The nanobody in this example covers a surface of helices, loops and a short C-terminal strand on a Phyllobacteriaceae DNA-binding transcriptional repressor of flagellar, motility and chemotaxis genes. Every structure and effect described here is a prediction, and none rests on a binding measurement.

Target sequence: MNAPLNHPLPLLDLDVLRTFVAIAETGSFTTAANAVFRTPSAVSMQIKKLEDILGRSVFARDARSVTLTTDGEMLLGYARRLLSINREVVSKFIIPDIVGVVRLGSPDDYGERVLHMS

Starting nanobody: QVQLQESGGGLVQPGGSLRLSCAASGDFSGPVNVGWYRQAPGHQRELVAVKTSGGRTGYTESVKGRFTISRDNARKMVYLQMNSLKPEDTAVYYCNAVEELSSSDYYEERQYWGQGTQVTVSS

Modelled complex:
Amino acid sequence: MNAPLNHPLPLLDLDVLRTFVAIAETGSFTTAANAVFRTPSAVSMQIKKLEDILGRSVFARDARSVTLTTDGEMLLGYARRLLSINREVVSKFIIPDIVGVVRLGSPDDYGERVLHMS
Amino acid sequence: QVQLQESGGGLVQPGGSLRLSCAASGDFSGPVNVGWYRQAPGHQRELVAVKTSGGRTGYTESVKGRFTISRDNARKMVYLQMNSLKPEDTAVYYCNAVEELSSSDYYEERQYWGQGTQVTVSS
Repeated sequence: MNAPLNHPLPLLDLDVLRTFVAIAETGSFTTAANAVFRTPSAVSMQIKKLEDILGRSVFARDARSVTLTTDGEMLLGYARRLLSINREVVSKFIIPDIVGVVRLGSPDDYGERVLHMS
Repeated sequence: QVQLQESGGGLVQPGGSLRLSCAASGDFSGPVNVGWYRQAPGHQRELVAVKTSGGRTGYTESVKGRFTISRDNARKMVYLQMNSLKPEDTAVYYCNAVEELSSSDYYEERQYWGQGTQVTVSS
């Protein structure tokens, strides 16, 4: 039974997307938590809420190490683009070097990351 | 139980270089991310550099191109080469390791911190 979609689509929290990207890039909930100034349990709760909103898992449930699902790989691409737009907008109003904002990756053809990973 | 110990901090002139070392006094039982953090008075401790268990490296924007994290698994050492030092780099630098303990629960990781080493860049 399918009902038409009459409700507004949810808004994703950019703070949560930043956390998600950090986990994906570092392979660690704890390392990501350190990078975004949160506890590992808070980070885990952010991801649970994200998955509840999407109705899909973005990290594999039974993997020994942090592993993206197919839906997680797709989300990662979109999350990077959304965070890049956010950084561009904010940079028009705030001078990041003075504020001391941690910037990972630049807005370029390679996308955005929580850390500049290589 | 693993313990981390930093060394190599000190006083240096702007533009100078230092190499920080971090020795681990035990064996990790799983894959490990290693990293360096720093804290200046009145500021939060911030991530400076990370090297993942898969070998990828990451740096905070303010040190990119000047600092290099490296690791010697055989000697259980982590290094931070710091070049072109600026007064803004003055801080206590901490070595960090994050060890994976279980694959079925994303919360099951163990974190280790060193005691810190002071780096002072005076103009």

Residues are numbered sequentially along each chain, without an antibody numbering scheme. All substitutions are in the binder, and each trial is compared with the parent sequence, meaning the best design so far.

Trial 1 combines S29N and N33L in CDR1 with Y106F in CDR3. S29 grazes target R64, while N33 hydrogen-bonds to target T31 and the backbone of T26. Y106 rests against target F29 and F59 and bonds to the F59 backbone. The combination is predicted to be very damaging, and the starting design is kept. No reliable bound arrangement emerges, so the new contacts are unknown. Leucine cannot make asparagine's side-chain hydrogen bonds, but nothing singles out that loss as the cause.

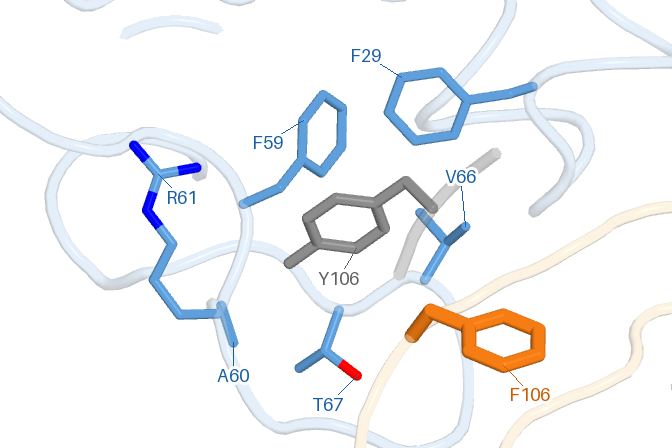
Y106F is overlaid on the parent pose near target F29 and F59, with the old side chain in gray, the new one in orange and target residues in blue. Dashes in these pictures mark polar contacts in a single prediction; a bond that most other predictions lack is treated as absent in the text.

Trial 2 makes three CDR3 substitutions, N96I, V98I and S104K. V98 sits against target T30, while N96 and S104 lightly touch target N34 and R61, respectively. The variant scores far below the parent sequence and cannot be placed on the target with confidence. Two isoleucines might crowd the helix bearing T30 and N34, or lysine might be repelled by R61.

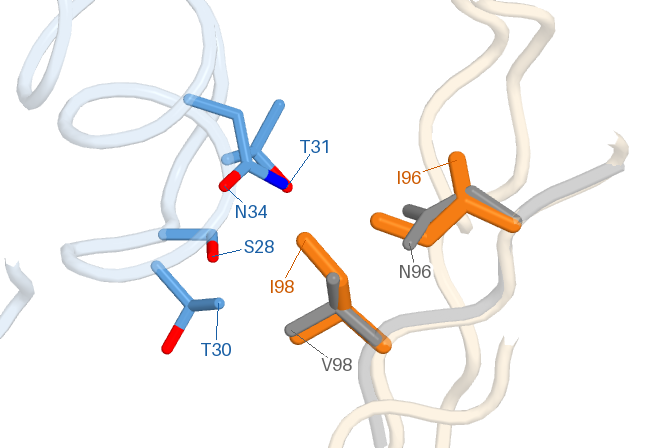
V98I and N96I are superimposed on the parent pose beside target T30, T31 and N34.

Trial 3 alters each CDR, with N33F, V50N and E100T. N33 bonds to target T26 and T31, V50 lies against target L115 and M117, and E100 contacts target S65. The set is computed to be highly unfavorable, leaving no dependable pose. One plausible cost is the polar asparagine placed against two nonpolar target side chains, although the other substitutions may matter as much.

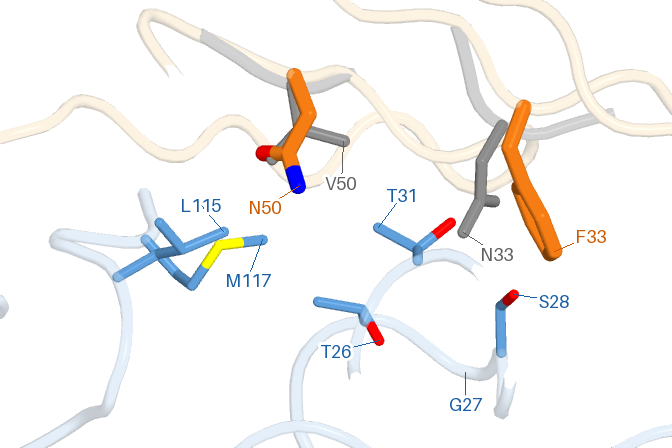
N33F and V50N appear on the parent pose with target T26, T31, L115 and M117.

Trial 4 introduces G58D in CDR2 and S104G and Y106L in CDR3. G58 just reaches target L115, H116 and M117, S104 brushes target R61, and Y106 leans on target F29 and F59. These changes are expected to hurt badly, and the bound arrangement is uncertain. Glycine has no side chain, so an aspartate at position 58 may find too little room beside the target strand.

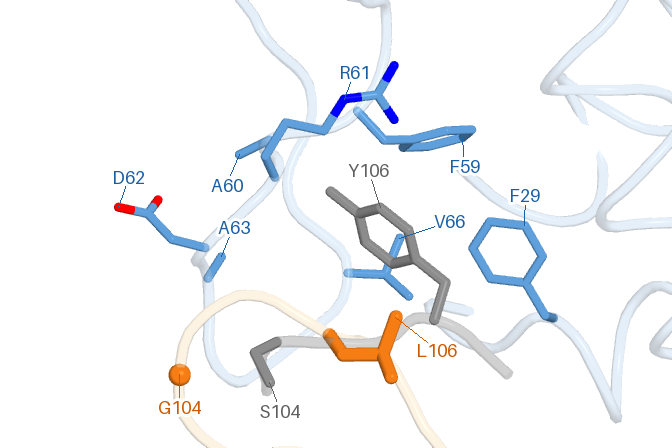
Y106L and S104G are laid onto the parent pose near target F29, F59 and R61.

Trial 5 joins T52V and Y59T in CDR2 with N96Y in CDR3. T52 contacts target T26, Y59 shares a backbone hydrogen bond with target H116, and N96 skims target N34. The variant scores far below the parent sequence, with no trustworthy pose to inspect. Threonine could in principle keep the backbone bond, so the added bulk at 96 or the missing hydroxyl at 52 may be responsible.

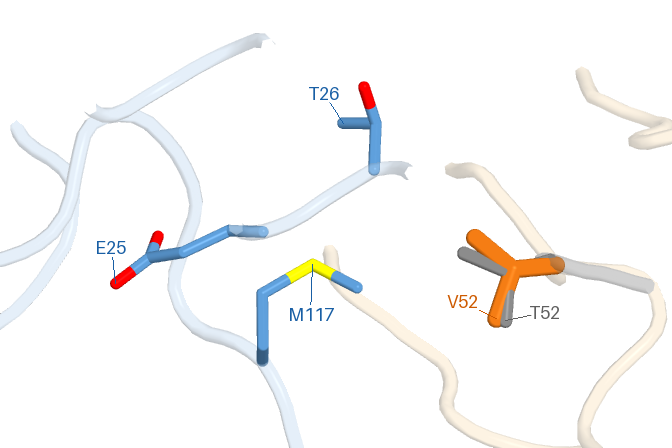
T52V is overlaid on the parent pose alongside target E25, T26 and M117.

Trial 6 changes CDR3 through E100L, S103A and S104D. E100 lies against target S65, S103 against target A63, and S104 at the edge of target R61. The combination is predicted to be advantageous and becomes the parent sequence. L100 only grazes target G27 and S28, A103 and D104 have no lasting target contacts, and binder Y106 stops packing against target F59. These contacts do not explain the gain, which might instead reflect the loop's preferred shape.

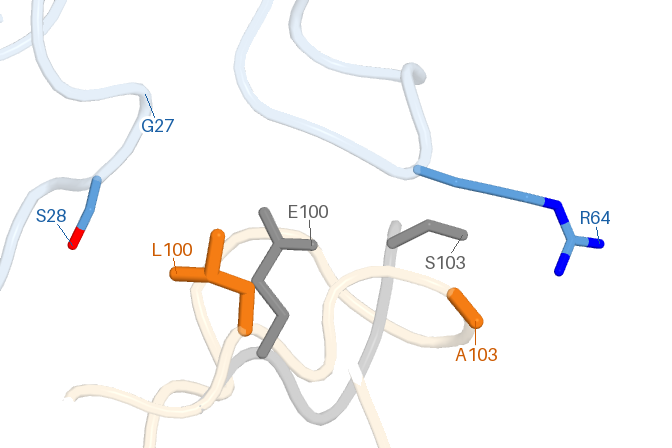
S103A and E100L are shown near target G27, S28 and R64, with the old binder laid onto the new pose.

Trial 7 applies N33I in CDR1 and L101V and Y106N in CDR3. N33 still bonds to target T26 and T31, L101 has no regular target partner, and Y106 now rests on target F29 and R61. The result is computed to be strongly unfavorable, and no convincing pose is found. Losing the ring at 106 could remove useful packing, but the three effects cannot be separated.

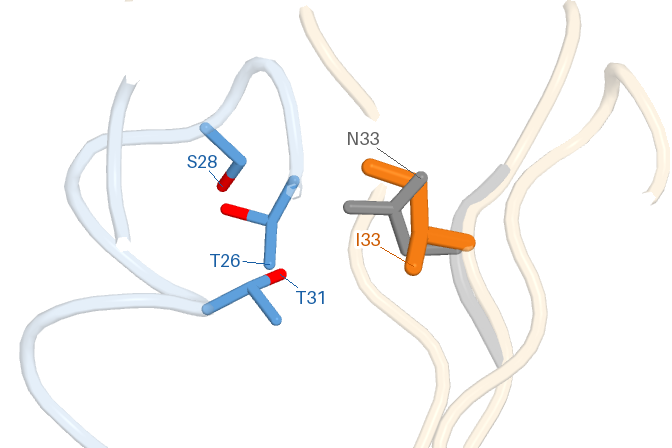
N33I is superimposed on the parent pose next to target T26, S28 and T31.

Trial 8 tests V50A and R56I in CDR2 with N96D in CDR3. V50 contacts target M117, and N96 lightly touches target N34. R56 bonds to the backbone of target E25 and lies along M117 and S118. The set is predicted to be severely damaging, and its placement on the target is unresolved. Shortening both CDR2 side chains may leave target M117 poorly covered.

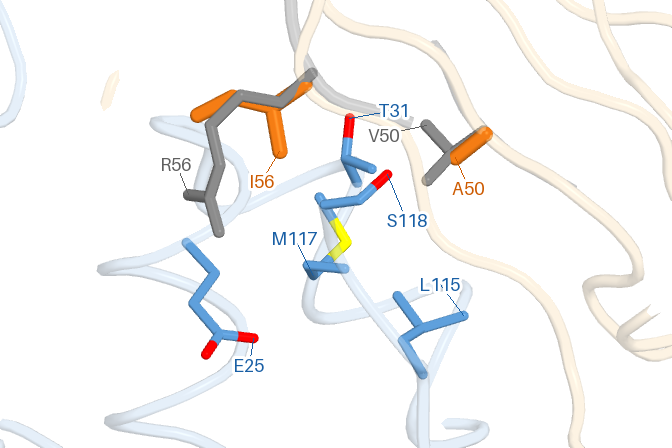
R56I and V50A are drawn on the parent pose with target E25, M117 and S118.

Trial 9 brings together V32I and N33I in CDR1 and Y59H in CDR2. V32 makes no persistent target contact, N33 bonds to target T26 and T31, and Y59 pairs with the backbone of target H116. The variant scores above the parent sequence and replaces it. I33 packs against target G27 and S28, I32 stays out of steady contact, and H59 keeps the backbone bond, which needs no particular side chain. Nonpolar packing may compensate for the hydrogen bonds lost at 33, though no single substitution can be credited. N33I also appears in trial 7, so that loss probably depends on the substitutions accompanying it.

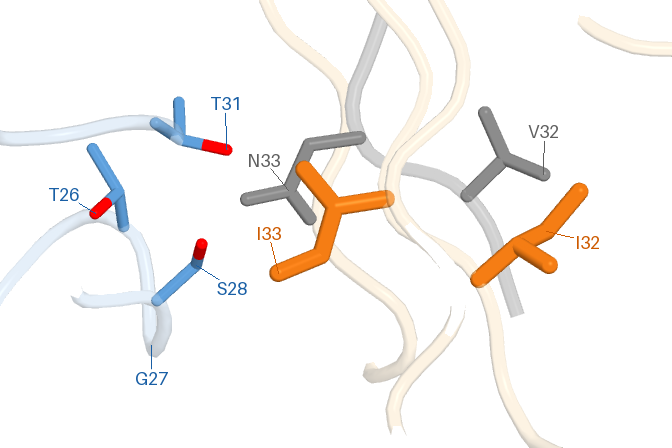
N33I and V32I are shown with target T26, G27, S28 and T31.

Trial 10 makes one substitution, G54D, at a CDR2 position with no consistent target contact. It is expected to help and is carried forward. D54 has no steady target partner either, but contacts change elsewhere. Binder Y107 gains packing against target R61, while I33 loses it with target G27. Binder R56 leaves target M117 and is no longer close to the positive charge of target R80. The aspartate may act indirectly, perhaps by repositioning nearby R56 and easing that repulsion.

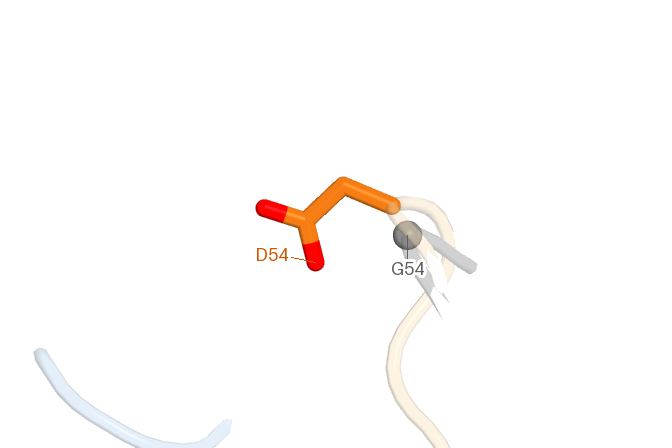
G54D is shown with no target residue near enough to be drawn.

Trial 11 places L101D, Y106F and E109Q in CDR3. Neither L101 nor Y106 holds a steady target contact in this parent sequence. E109 nestles against target S28, F29 and T30, bonding to the S28 and T30 side chains and the F29 and T30 backbone. The variant scores below the parent sequence and is set aside.

In a shifted pose, Q109 keeps only hydrogen bonds to S28 and T30, and D101 has no stable partner. F106 packs against target F29 and V66, while binder Y107 leaves V66, meets target S44 and bonds to target R61. A carboxylate suits the backbone NH groups at the start of a helix, so exchanging it for a neutral amide may cost more than the new contacts repay.

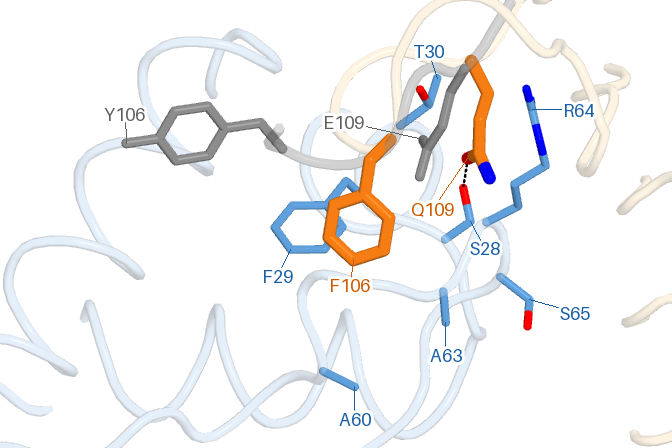
E109Q and Y106F appear beside target S28, F29 and T30.

Trial 12 makes L100N, S102G and Y106H, all in CDR3. L100 skims target G27, S28 and R64, S102 just reaches R64, and Y106 lacks a regular partner. The combination is computed to be favorable and becomes the parent sequence. N100 hydrogen-bonds to the backbone of target R64, G102 bonds to R64 through its own backbone, and H106 brushes target D62 through R64.

Elsewhere, binder Y107 gives up target R61 and bonds to the backbone of target F29, R56 regains target M117, and E109 loses its packing against target F29 and T30. A short polar side chain and a flexible glycine may together fit CDR3 to the target loop, although their contributions are not isolated.

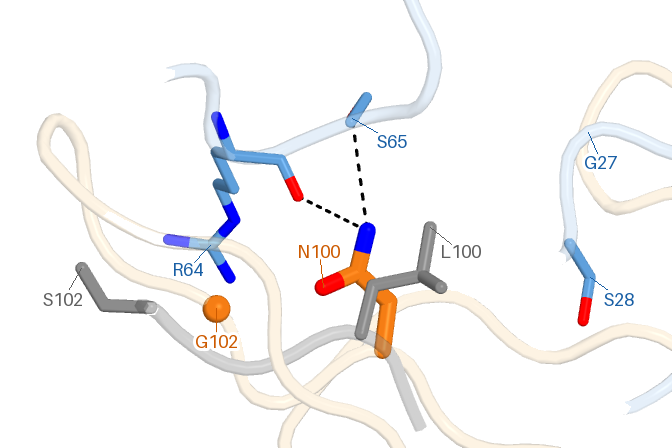
L100N and S102G are shown near target G27, S28, R64 and S65.

Trial 13 tests E109H alone. This CDR3 glutamate lies against target S28 and bonds to S28 and to both the side chain and backbone of target T30. The substitution is predicted to be very damaging. H109 makes only glancing contact with T30, and the pose shifts. Binder G102 loses its bond to target R64, and Y107 loses both contacts with target F29 while gaining one with target S44. Together with trial 11, this suggests that the carboxylate anchors CDR3 and supports contacts elsewhere in the loop.

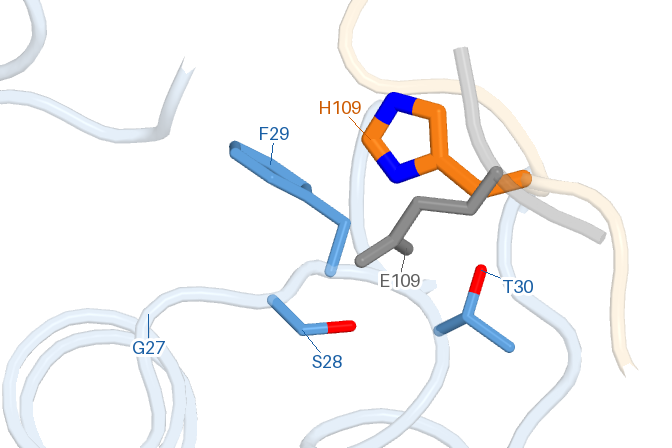
E109H is shown with target G27, S28, F29 and T30.

Trial 14 makes R56K in CDR2, where the arginine bonds to the backbone of target E25 and rests on target M117. The substitution is predicted to be tolerated, with essentially no change, and the parent sequence is retained. K56 lacks the E25 bond and only grazes target M117 and S118. The arginine's particular contacts therefore seem dispensable, at least when another long, positive side chain takes its place.

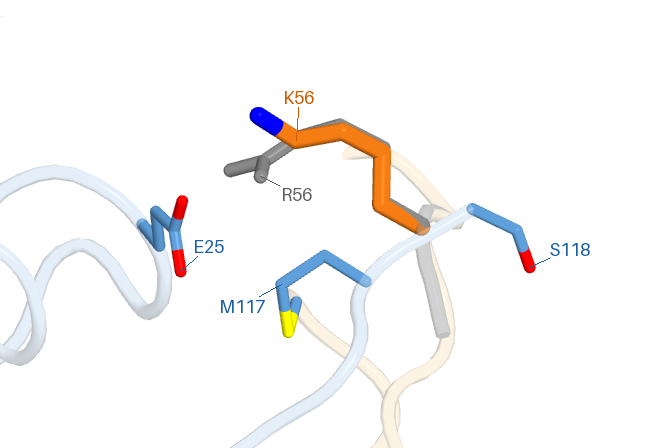
R56K appears alongside target E25, M117 and S118.

Trial 15 introduces G58Y in CDR2, where the glycine lightly touches target H116 and M117. The variant scores far below the parent sequence. Y58 itself only brushes target E25, and binder E46, L47 and V50 lose their packing against target F37, L115 and M117, respectively. New packing of I33 with target G27 and of E109 with target T30 does not make up the difference. The large ring probably pushes this face of the nanobody away, a shortage of space that would also fit G58D in trial 4.

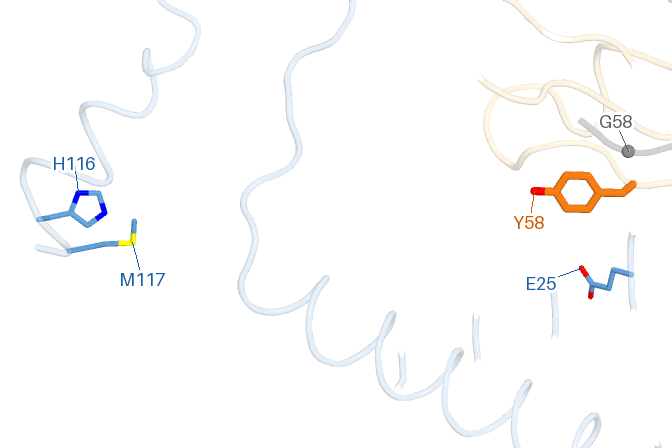
G58Y is shown with target E25, H116 and M117.

The best design overall comes from trial 12 and scores far above the starting nanobody, with a confidently predicted interface. Relative to the start, it carries V32I, N33I, G54D, Y59H, E100N, S102G, S103A, S104D and Y106H.

Final sequence: QVQLQESGGGLVQPGGSLRLSCAASGDFSGPIIVGWYRQAPGHQRELVAVKTSDGRTGHTESVKGRFTISRDNARKMVYLQMNSLKPEDTAVYYCNAVENLGADDHYEERQYWGQGTQVTVSS

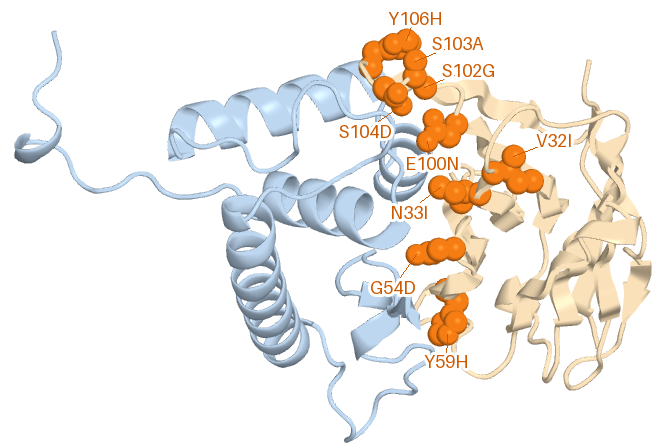
The whole final complex is shown with the target in pale blue, the binder in pale orange and the side chains that differ from the start as orange spheres.

Against this target, the predictions favor a glutamate at binder position 109, hydrogen-bonded to target S28 and T30. Around it, V98 packs against target T30, Y37 and Q111 bond to target N34, and the aromatic Y107 covers target F29, S65 and V66. A polar asparagine at 100 and a glycine at 102 appear to suit target R64, and isoleucine at 33 fits against target S28, though all three are supported only by combined substitutions.

Along the target strand, the predictions favor backbone pairing of binder residues 57 and 59 with target S118 and H116, with glycine between them at 58. Nonpolar L47 and V50 cover target L115 and M117, position 56 accepts arginine or lysine, and aspartate is preferred to glycine at 54 despite making no steady contact. The clearest things to avoid are a bulky side chain at 58 and loss of the carboxylate at 109, both of which are expected to disturb contacts well beyond the substituted residue.